Client: What surface does this minibinder cover on its target, a PglD N-terminal domain-containing protein from Vibrionaceae?

The target sequence is: MILWGARGLAKEILAALSFDNFDIKDLIFFDNVSDEYDHYIEKNFKMINKYLELNNYKGLDIIIAVGTPKIRKKLSKEILKLGFNECGYISKKSLISNIDSNIDDTVTILSGCTITASVKIGKSCLINKNVTISHDVSIGNYCEISPNVNILGRVKIGDNNFIGTGAIILPDIIIGDNCIIGASAVVTKDIKDNTTVIGIPAKVVKCLIN

The 70-residue starting binder is: MLTKEQKDAVIREQAIEHGLDPDDPDDQLFARYVLNIRLPPDGDANPTVEEARQELREGLIEDGYEPVEN

Predicted structure:
Amino acid sequence: MILWGARGLAKEILAALSFDNFDIKDLIFFDNVSDEYDHYIEKNFKMINKYLELNNYKGLDIIIAVGTPKIRKKLSKEILKLGFNECGYISKKSLISNIDSNIDDTVTILSGCTITASVKIGKSCLINKNVTISHDVSIGNYCEISPNVNILGRVKIGDNNFIGTGAIILPDIIIGDNCIIGASAVVTKDIKDNTTVIGIPAKVVKCLIN
Amino acid sequence: MLTKEQKDAVIREQAIEHGLDPDDPDDQLFARYVLNIRLPPDGDANPTVEEARQELREGLIEDGYEPVEN
């Protein structure tokens, strides 16, 4: 498997694989953008920074190791154009029910998560450590759910959202597309597209007009 | 041939012009991905500064980041 990205999230994915006793020695990292790579990854693993060299590994799937929603979306599309398949990694240290659930194969779920029944998660989402996703939740495409987020029942979340560490989304909330939820925010009301909220209770601090 | 400094300057310039924050590491990284996808560093192209500017502008517009007013 190939990780696209060789920085902090790549190390988080390495840790998740290690917890699951995955053989990580033959992992390949691709990053042709960063001016600095993680020192441990660069020293101990095969690094590729050229598209021509990447073509030697056709047949291996690619995991996106960059968290930012708009970058995940861009890379997800580029992987397909290059003739590769995107995949995710789901930690075995997470409790994930398959009762009436549909989680896209490109989703990455790190350790310590609890995901219950009737959950839908779209393409290329990152579900970070210790996230709880309750029943009947839907999450769109290219979302980044930071550590320790708690998403309560029947919540609906659109595309390209960033939900900050430790945020709590109360039941029945609808969050649109392209939103930013601040760390430790408690979301008590629906959030329209292109909106940034922070605090307890969460309040709008920025609305992008597109 | 683009130097690192020239590439960084084009990225910063176009980020500002298209409503991105040039001091936000994520916006910086995003613009760099847009440019490197359109002008791969390992390609046979030897782009000028103007060619890089144009490719990044077109890429940002394609991704929904229209130029902003000053």

Consultant: It covers a hydrophobic patch of target W4, V33, Y51, I71 and L75, bordered by T68, K70, K74 and E78, mostly with its second helix. Every structure here is modeled, and every binding outcome is a prediction drawn from such a model. Each variant alters the template, meaning the best design so far.

Client: What does D26H do? In helix 2, D26 rests against target T68 and hydrogen-bonds to it.

Consultant: It ranks about level with the template, which stays. Histidine keeps both interactions, suggesting that they need no negative charge.

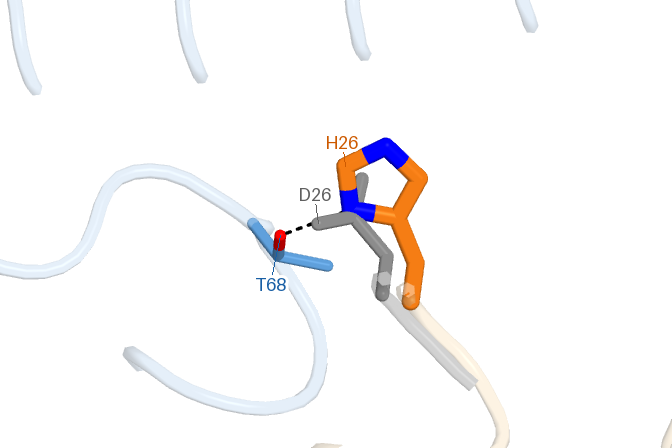
D26H beside target T68, with the old side chain gray, the new one orange and target residues blue. Dashes in these pictures mark polar contacts in a single prediction; the text counts only contacts that most of the models share.

Client: And F30Y/I37V, on the same helix? F30 touches target K70 and I71, while I37 meets target K74 and E78.

Consultant: Predicted binding is essentially unchanged, and neither change is kept. Y30 adds contact with target K74 while V37 loses it, so the two may offset each other.

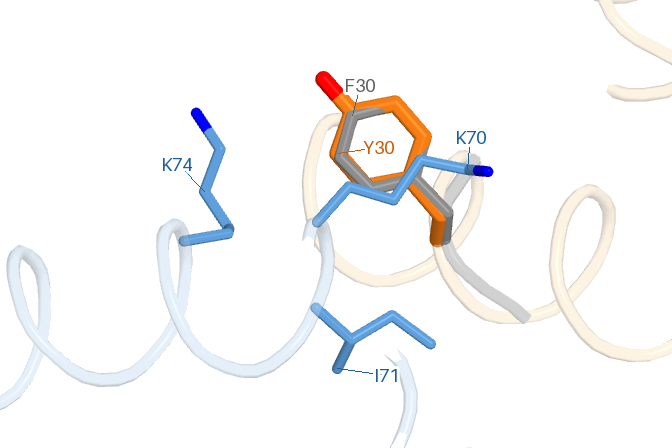
F30Y with target K70, I71 and K74.

Client: What about Y33W/D63E? Binder Y33 lies against target W4, V33, I71 and L75, and D63, in helix 3, forms a salt bridge with target K74.

Consultant: That variant ranks far lower, with no reliable placement on the target. Tryptophan may crowd the patch, or the longer glutamate may misalign the bridge, but their effects cannot be separated.

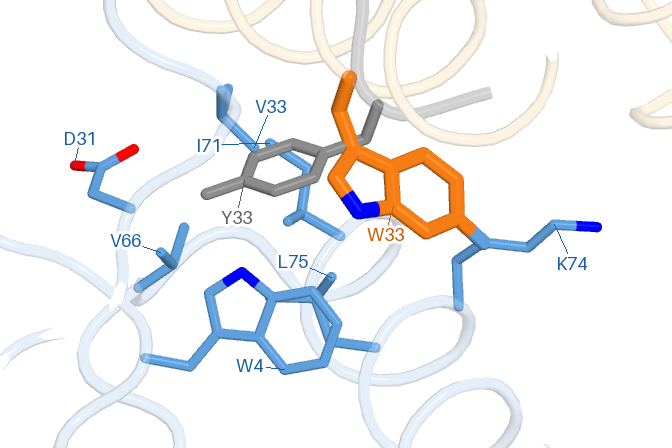
Y33W amid target W4, V33, I71 and L75.

Client: How does N36D/L39Y fare? N36 touches target V33 and hydrogen-bonds to the backbone of target N32, while loop residue L39 has no lasting contact.

Consultant: It is predicted to bind more weakly. D36 only grazes those residues, Y39 finds no partner, and binder D42 loses its hydrogen bond to the backbone of target Y51. Aspartate lacks asparagine's hydrogen-bond donor, which may contribute.

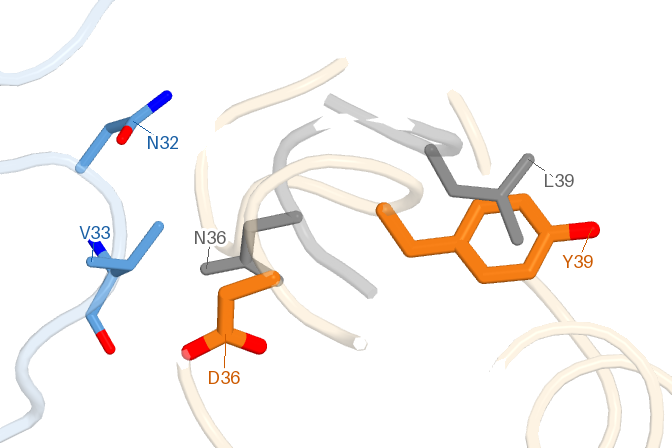
N36D/L39Y with target N32 and V33.

Client: What happens with I37F, where isoleucine touches target K74 and E78?

Consultant: It is predicted to bind more tightly and becomes the template. F37 retains target E78 and reaches W4, Y51 and L75. The ring probably fills hydrophobic space that neither isoleucine nor valine spans.

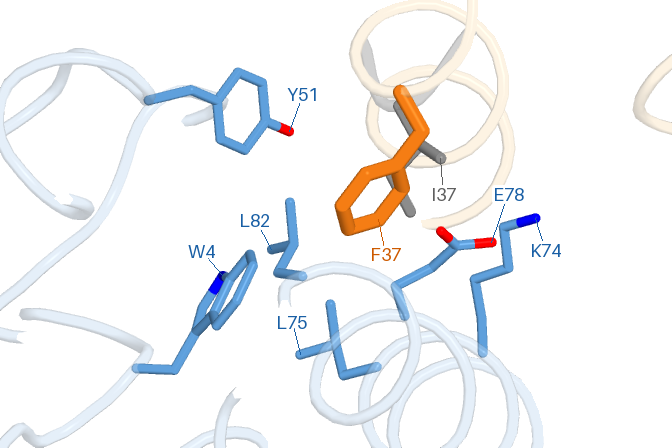
I37F among target W4, Y51, L75 and E78.

Client: And D63Y, at the salt bridge to target K74?

Consultant: It scores far below the template, and its binding position is uncertain. Neutral tyrosine cannot replace the charge pairing, a likely cause.

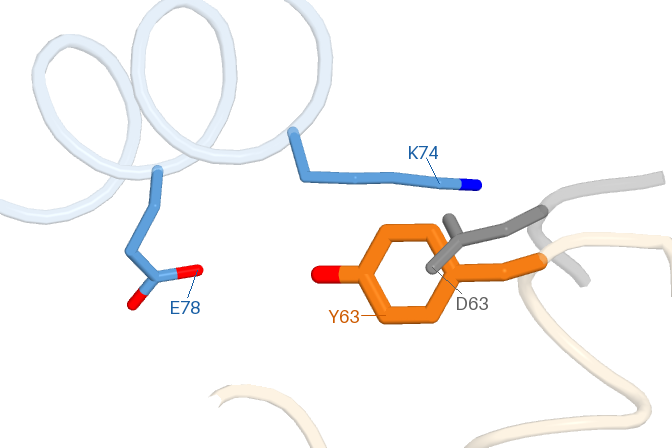
D63Y near target K74 and E78.

Client: What of F30W/V34D? F30 now contacts target K70, I71 and K74, while V34, also in helix 2, just brushes K74.

Consultant: The pair is predicted to impair binding severely. W30 keeps the same partners and D34 forms a salt bridge with target K74, but binder D63 loses that lysine entirely. The new acid may compete for it, though tryptophan's bulk could also matter.

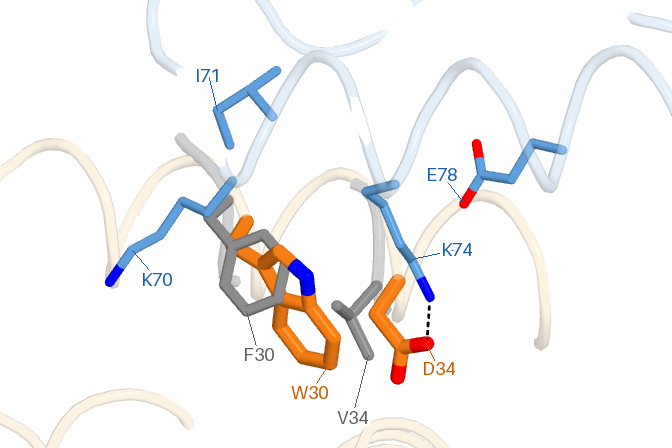
F30W/V34D with target K70, I71, K74 and E78.

Client: How about Y33R/F37Q? Both rings touch target W4 and L75, with Y33 also on target V33 and I71, and F37 on target Y51 and E78.

Consultant: This ranks much lower and yields no trustworthy bound arrangement. Flexible polar side chains are probably poor substitutes for rings covering a hydrophobic patch.

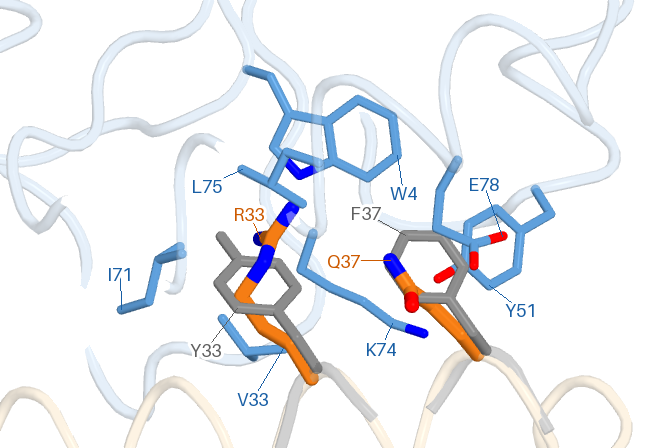
Y33R/F37Q laid onto the template's pose, with target W4, V33, Y51, I71 and L75.

Client: And V34Y/D42S? V34 skims target K74, while loop residue D42 touches target K50 and Y51 and hydrogen-bonds to the backbone of Y51 and L52.

Consultant: Predicted binding is far weaker, with no dependable complex. Serine may be too short for those backbone bonds, or tyrosine too large beside the lysine; either could be responsible.

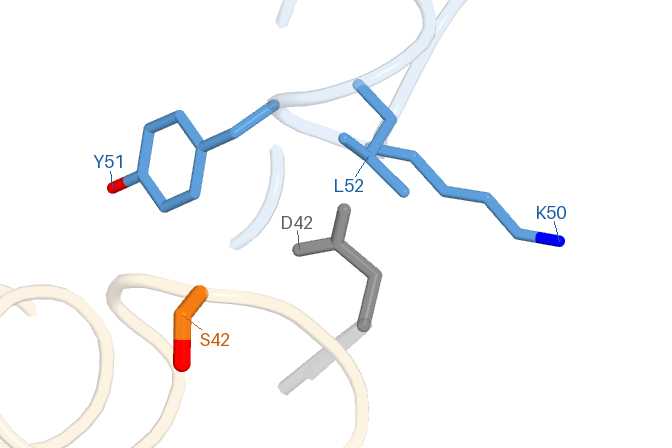
D42S laid onto the template's pose, beside target K50, Y51 and L52.

Client: What does D63W do to a design whose aspartate pairs with target K74?

Consultant: It ranks far below the template and cannot be placed with confidence. As with tyrosine, trading the charge for a bulky ring is the likely problem.

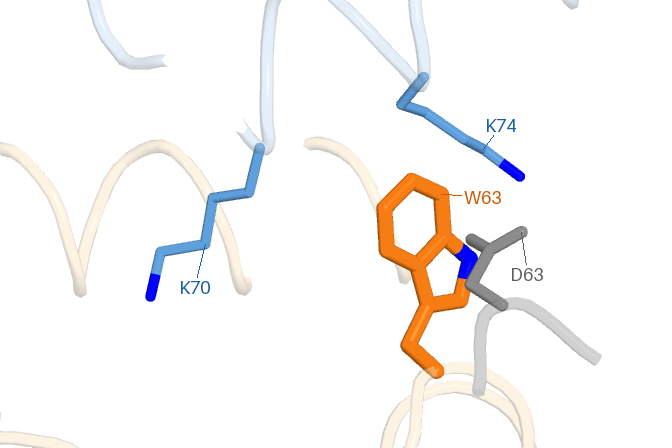
D63W near target K70 and K74.

Client: And D27L? In helix 2, D27 makes a salt bridge with target K70.

Consultant: It is predicted to bind much more weakly, and the docking is unresolved. Leucine is similar in size but uncharged, so this salt bridge probably matters too.

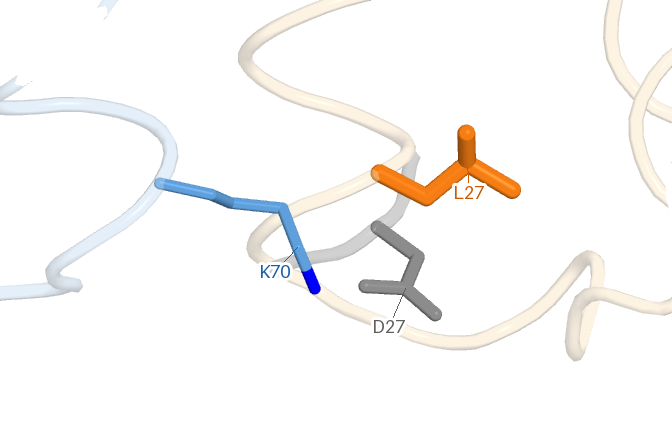
D27L laid onto the template's pose, beside target K70.

Client: What about L29W? This helix 2 leucine now sits against target V33 and I71.

Consultant: The variant scores well below the template, a large drop that leaves no credible pose. The site may lack room for tryptophan's rigid double ring.

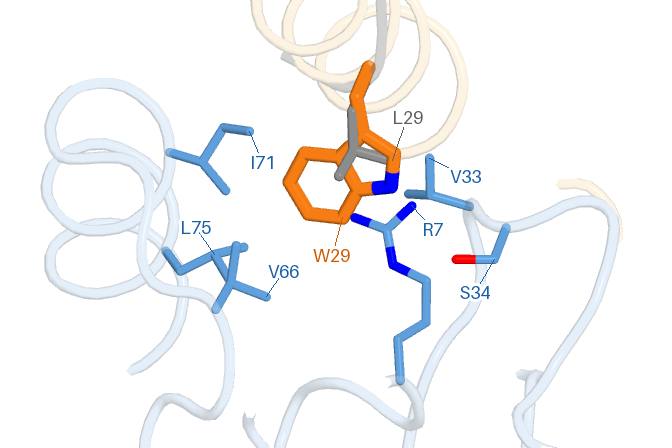
L29W with target R7, V33, V66 and I71.

Client: How does D26N/F30L do? D26 hydrogen-bonds to target T68, and F30 covers target K70, I71 and K74.

Consultant: It ranks lower. N26 keeps the hydrogen bond, but L30 no longer reaches target I71. Since position 26 tolerates histidine, losing the ring is the likelier cause, though neither change is isolated.

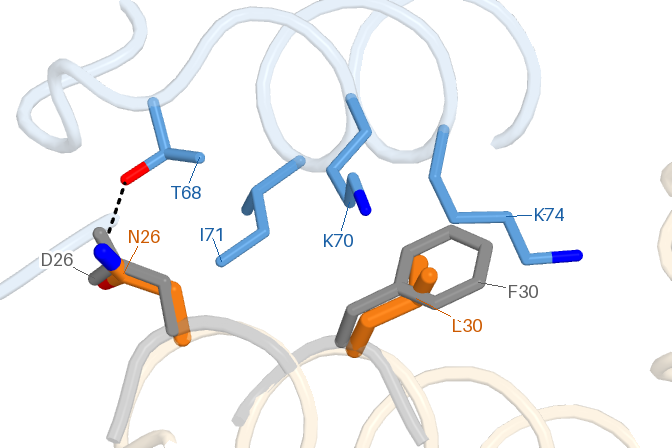
D26N/F30L with target T68, K70, I71 and K74.

Client: And A52V/Q54E? Both binder residues lie in helix 3, without sustained target contact.

Consultant: Together they are predicted to improve binding, and they join I37F in the template. Neither new residue settles against the target, but the backbone of binder N36 gains a hydrogen bond to target Y51. The effect may be indirect; the contacts do not explain how it arises.

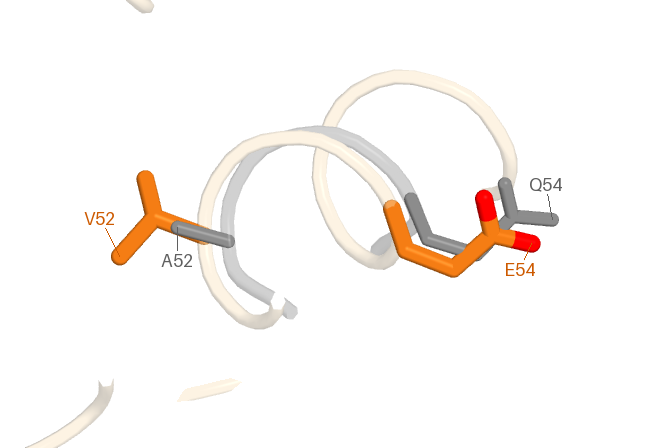
A52V/Q54E, with no target residue near enough to draw.

Client: What does D63W do on this template, where D63 still bridges to target K74?

Consultant: It again ranks far lower. Tryptophan lies along target K73, K74 and K77, but the salt bridge is gone, as is the bond from binder N36 to target Y51. Touching lysines apparently cannot replace pairing with their charge.

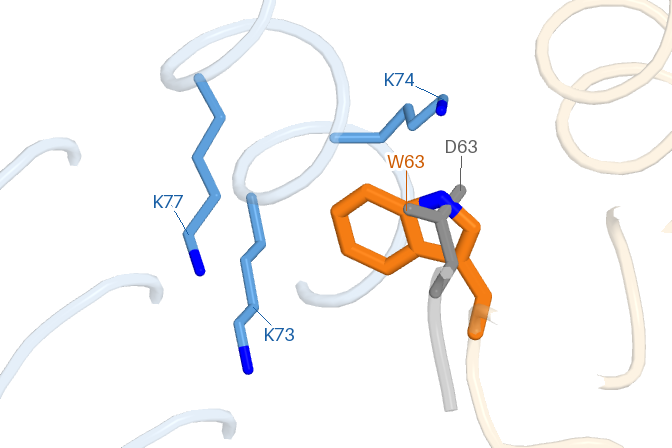
D63W with target K73, K74 and K77.

Client: And D26N/F30L here, with D26 still on target T68 and F30 on target K70, I71 and K74?

Consultant: It is predicted to impair binding. N26 holds target T68, while L30 loses I71. Binder V34 gains target K74, and F37 shifts from target W4 toward K81 and L82. Hydrogen bonds from binder Y33 to target W4 and binder N36 to target Y51 disappear, suggesting that helix 2 sits less favorably.

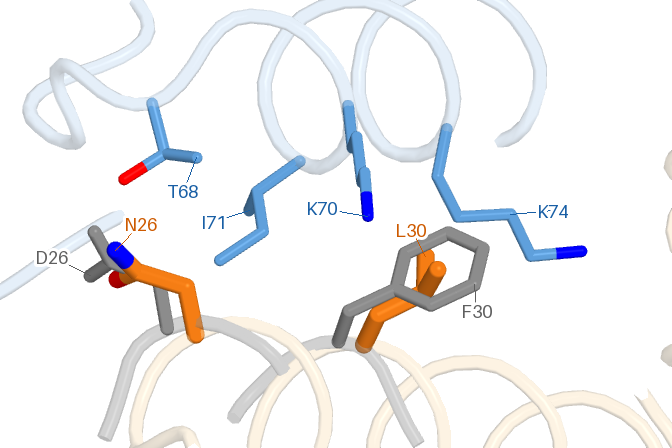
D26N/F30L beside target T68, K70, I71 and K74.

Client: What about A15L/L29E? A15, in helix 1, has no stable target contact, and L29 touches target V33 and I71.

Consultant: This scores above the template and replaces it. E29 keeps both partners and L15 gains none, so the contacts leave the gain unexplained. Glutamate's slender, flexible chain may fit where tryptophan does not, and L15 may steady the binder, but neither earns the credit alone.

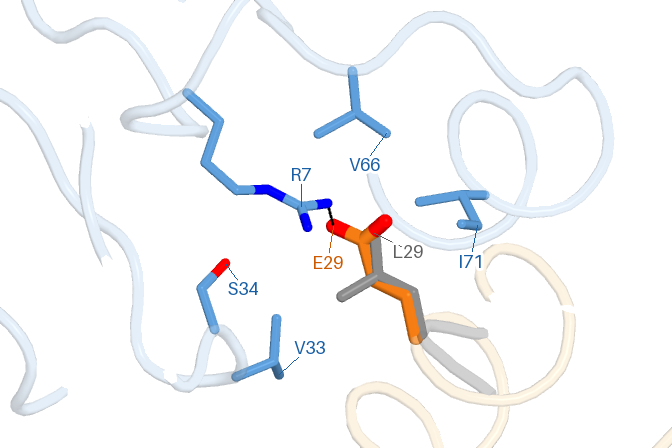
L29E with target R7, V33, S34, V66 and I71.

Client: Which design is best overall?

Consultant: The one carrying A15L/L29E/I37F/A52V/Q54E, which ranks far above the start and has a confidently predicted interface.

Its sequence is: MLTKEQKDAVIREQLIEHGLDPDDPDDQEFARYVLNFRLPPDGDANPTVEEVREELREGLIEDGYEPVEN

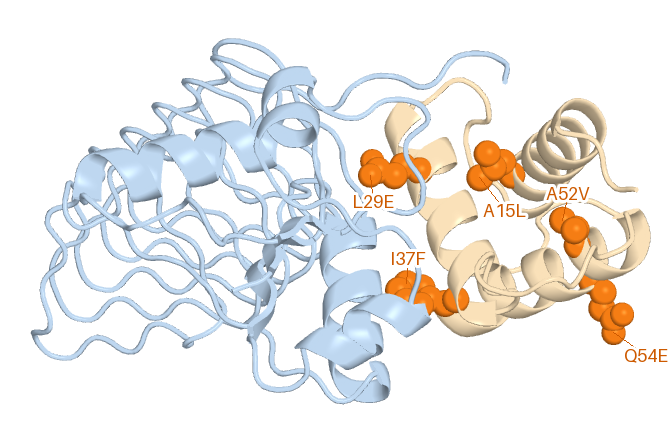
The whole final complex, with the target pale blue, the binder pale orange and side chains that differ from the start as orange spheres.

Client: So what does this target want from a binder?

Consultant: The predictions favor an aromatic face on helix 2: F30 over target K70, I71 and K74, Y33 in the hydrophobic patch with a hydrogen bond to target W4, and F37 reaching target W4, Y51 and L75. I37F is the only gain traceable to a single change.

Around that face, they favor aspartates at binder positions 27 and 63, paired with target K70 and K74. Binder N36 and D42 bond to the target's backbone and seem worth keeping, though that evidence comes from paired changes. Position 26 accepts aspartate or histidine as a partner for target T68, and position 29 accommodates leucine or glutamate.

They disfavor replacing either bridging aspartate with a hydrophobic or aromatic residue, or putting tryptophan at 29. Paired changes also caution against swapping the central rings for flexible polar chains, shrinking F30, or adding an acid at 34 that may compete for target K74.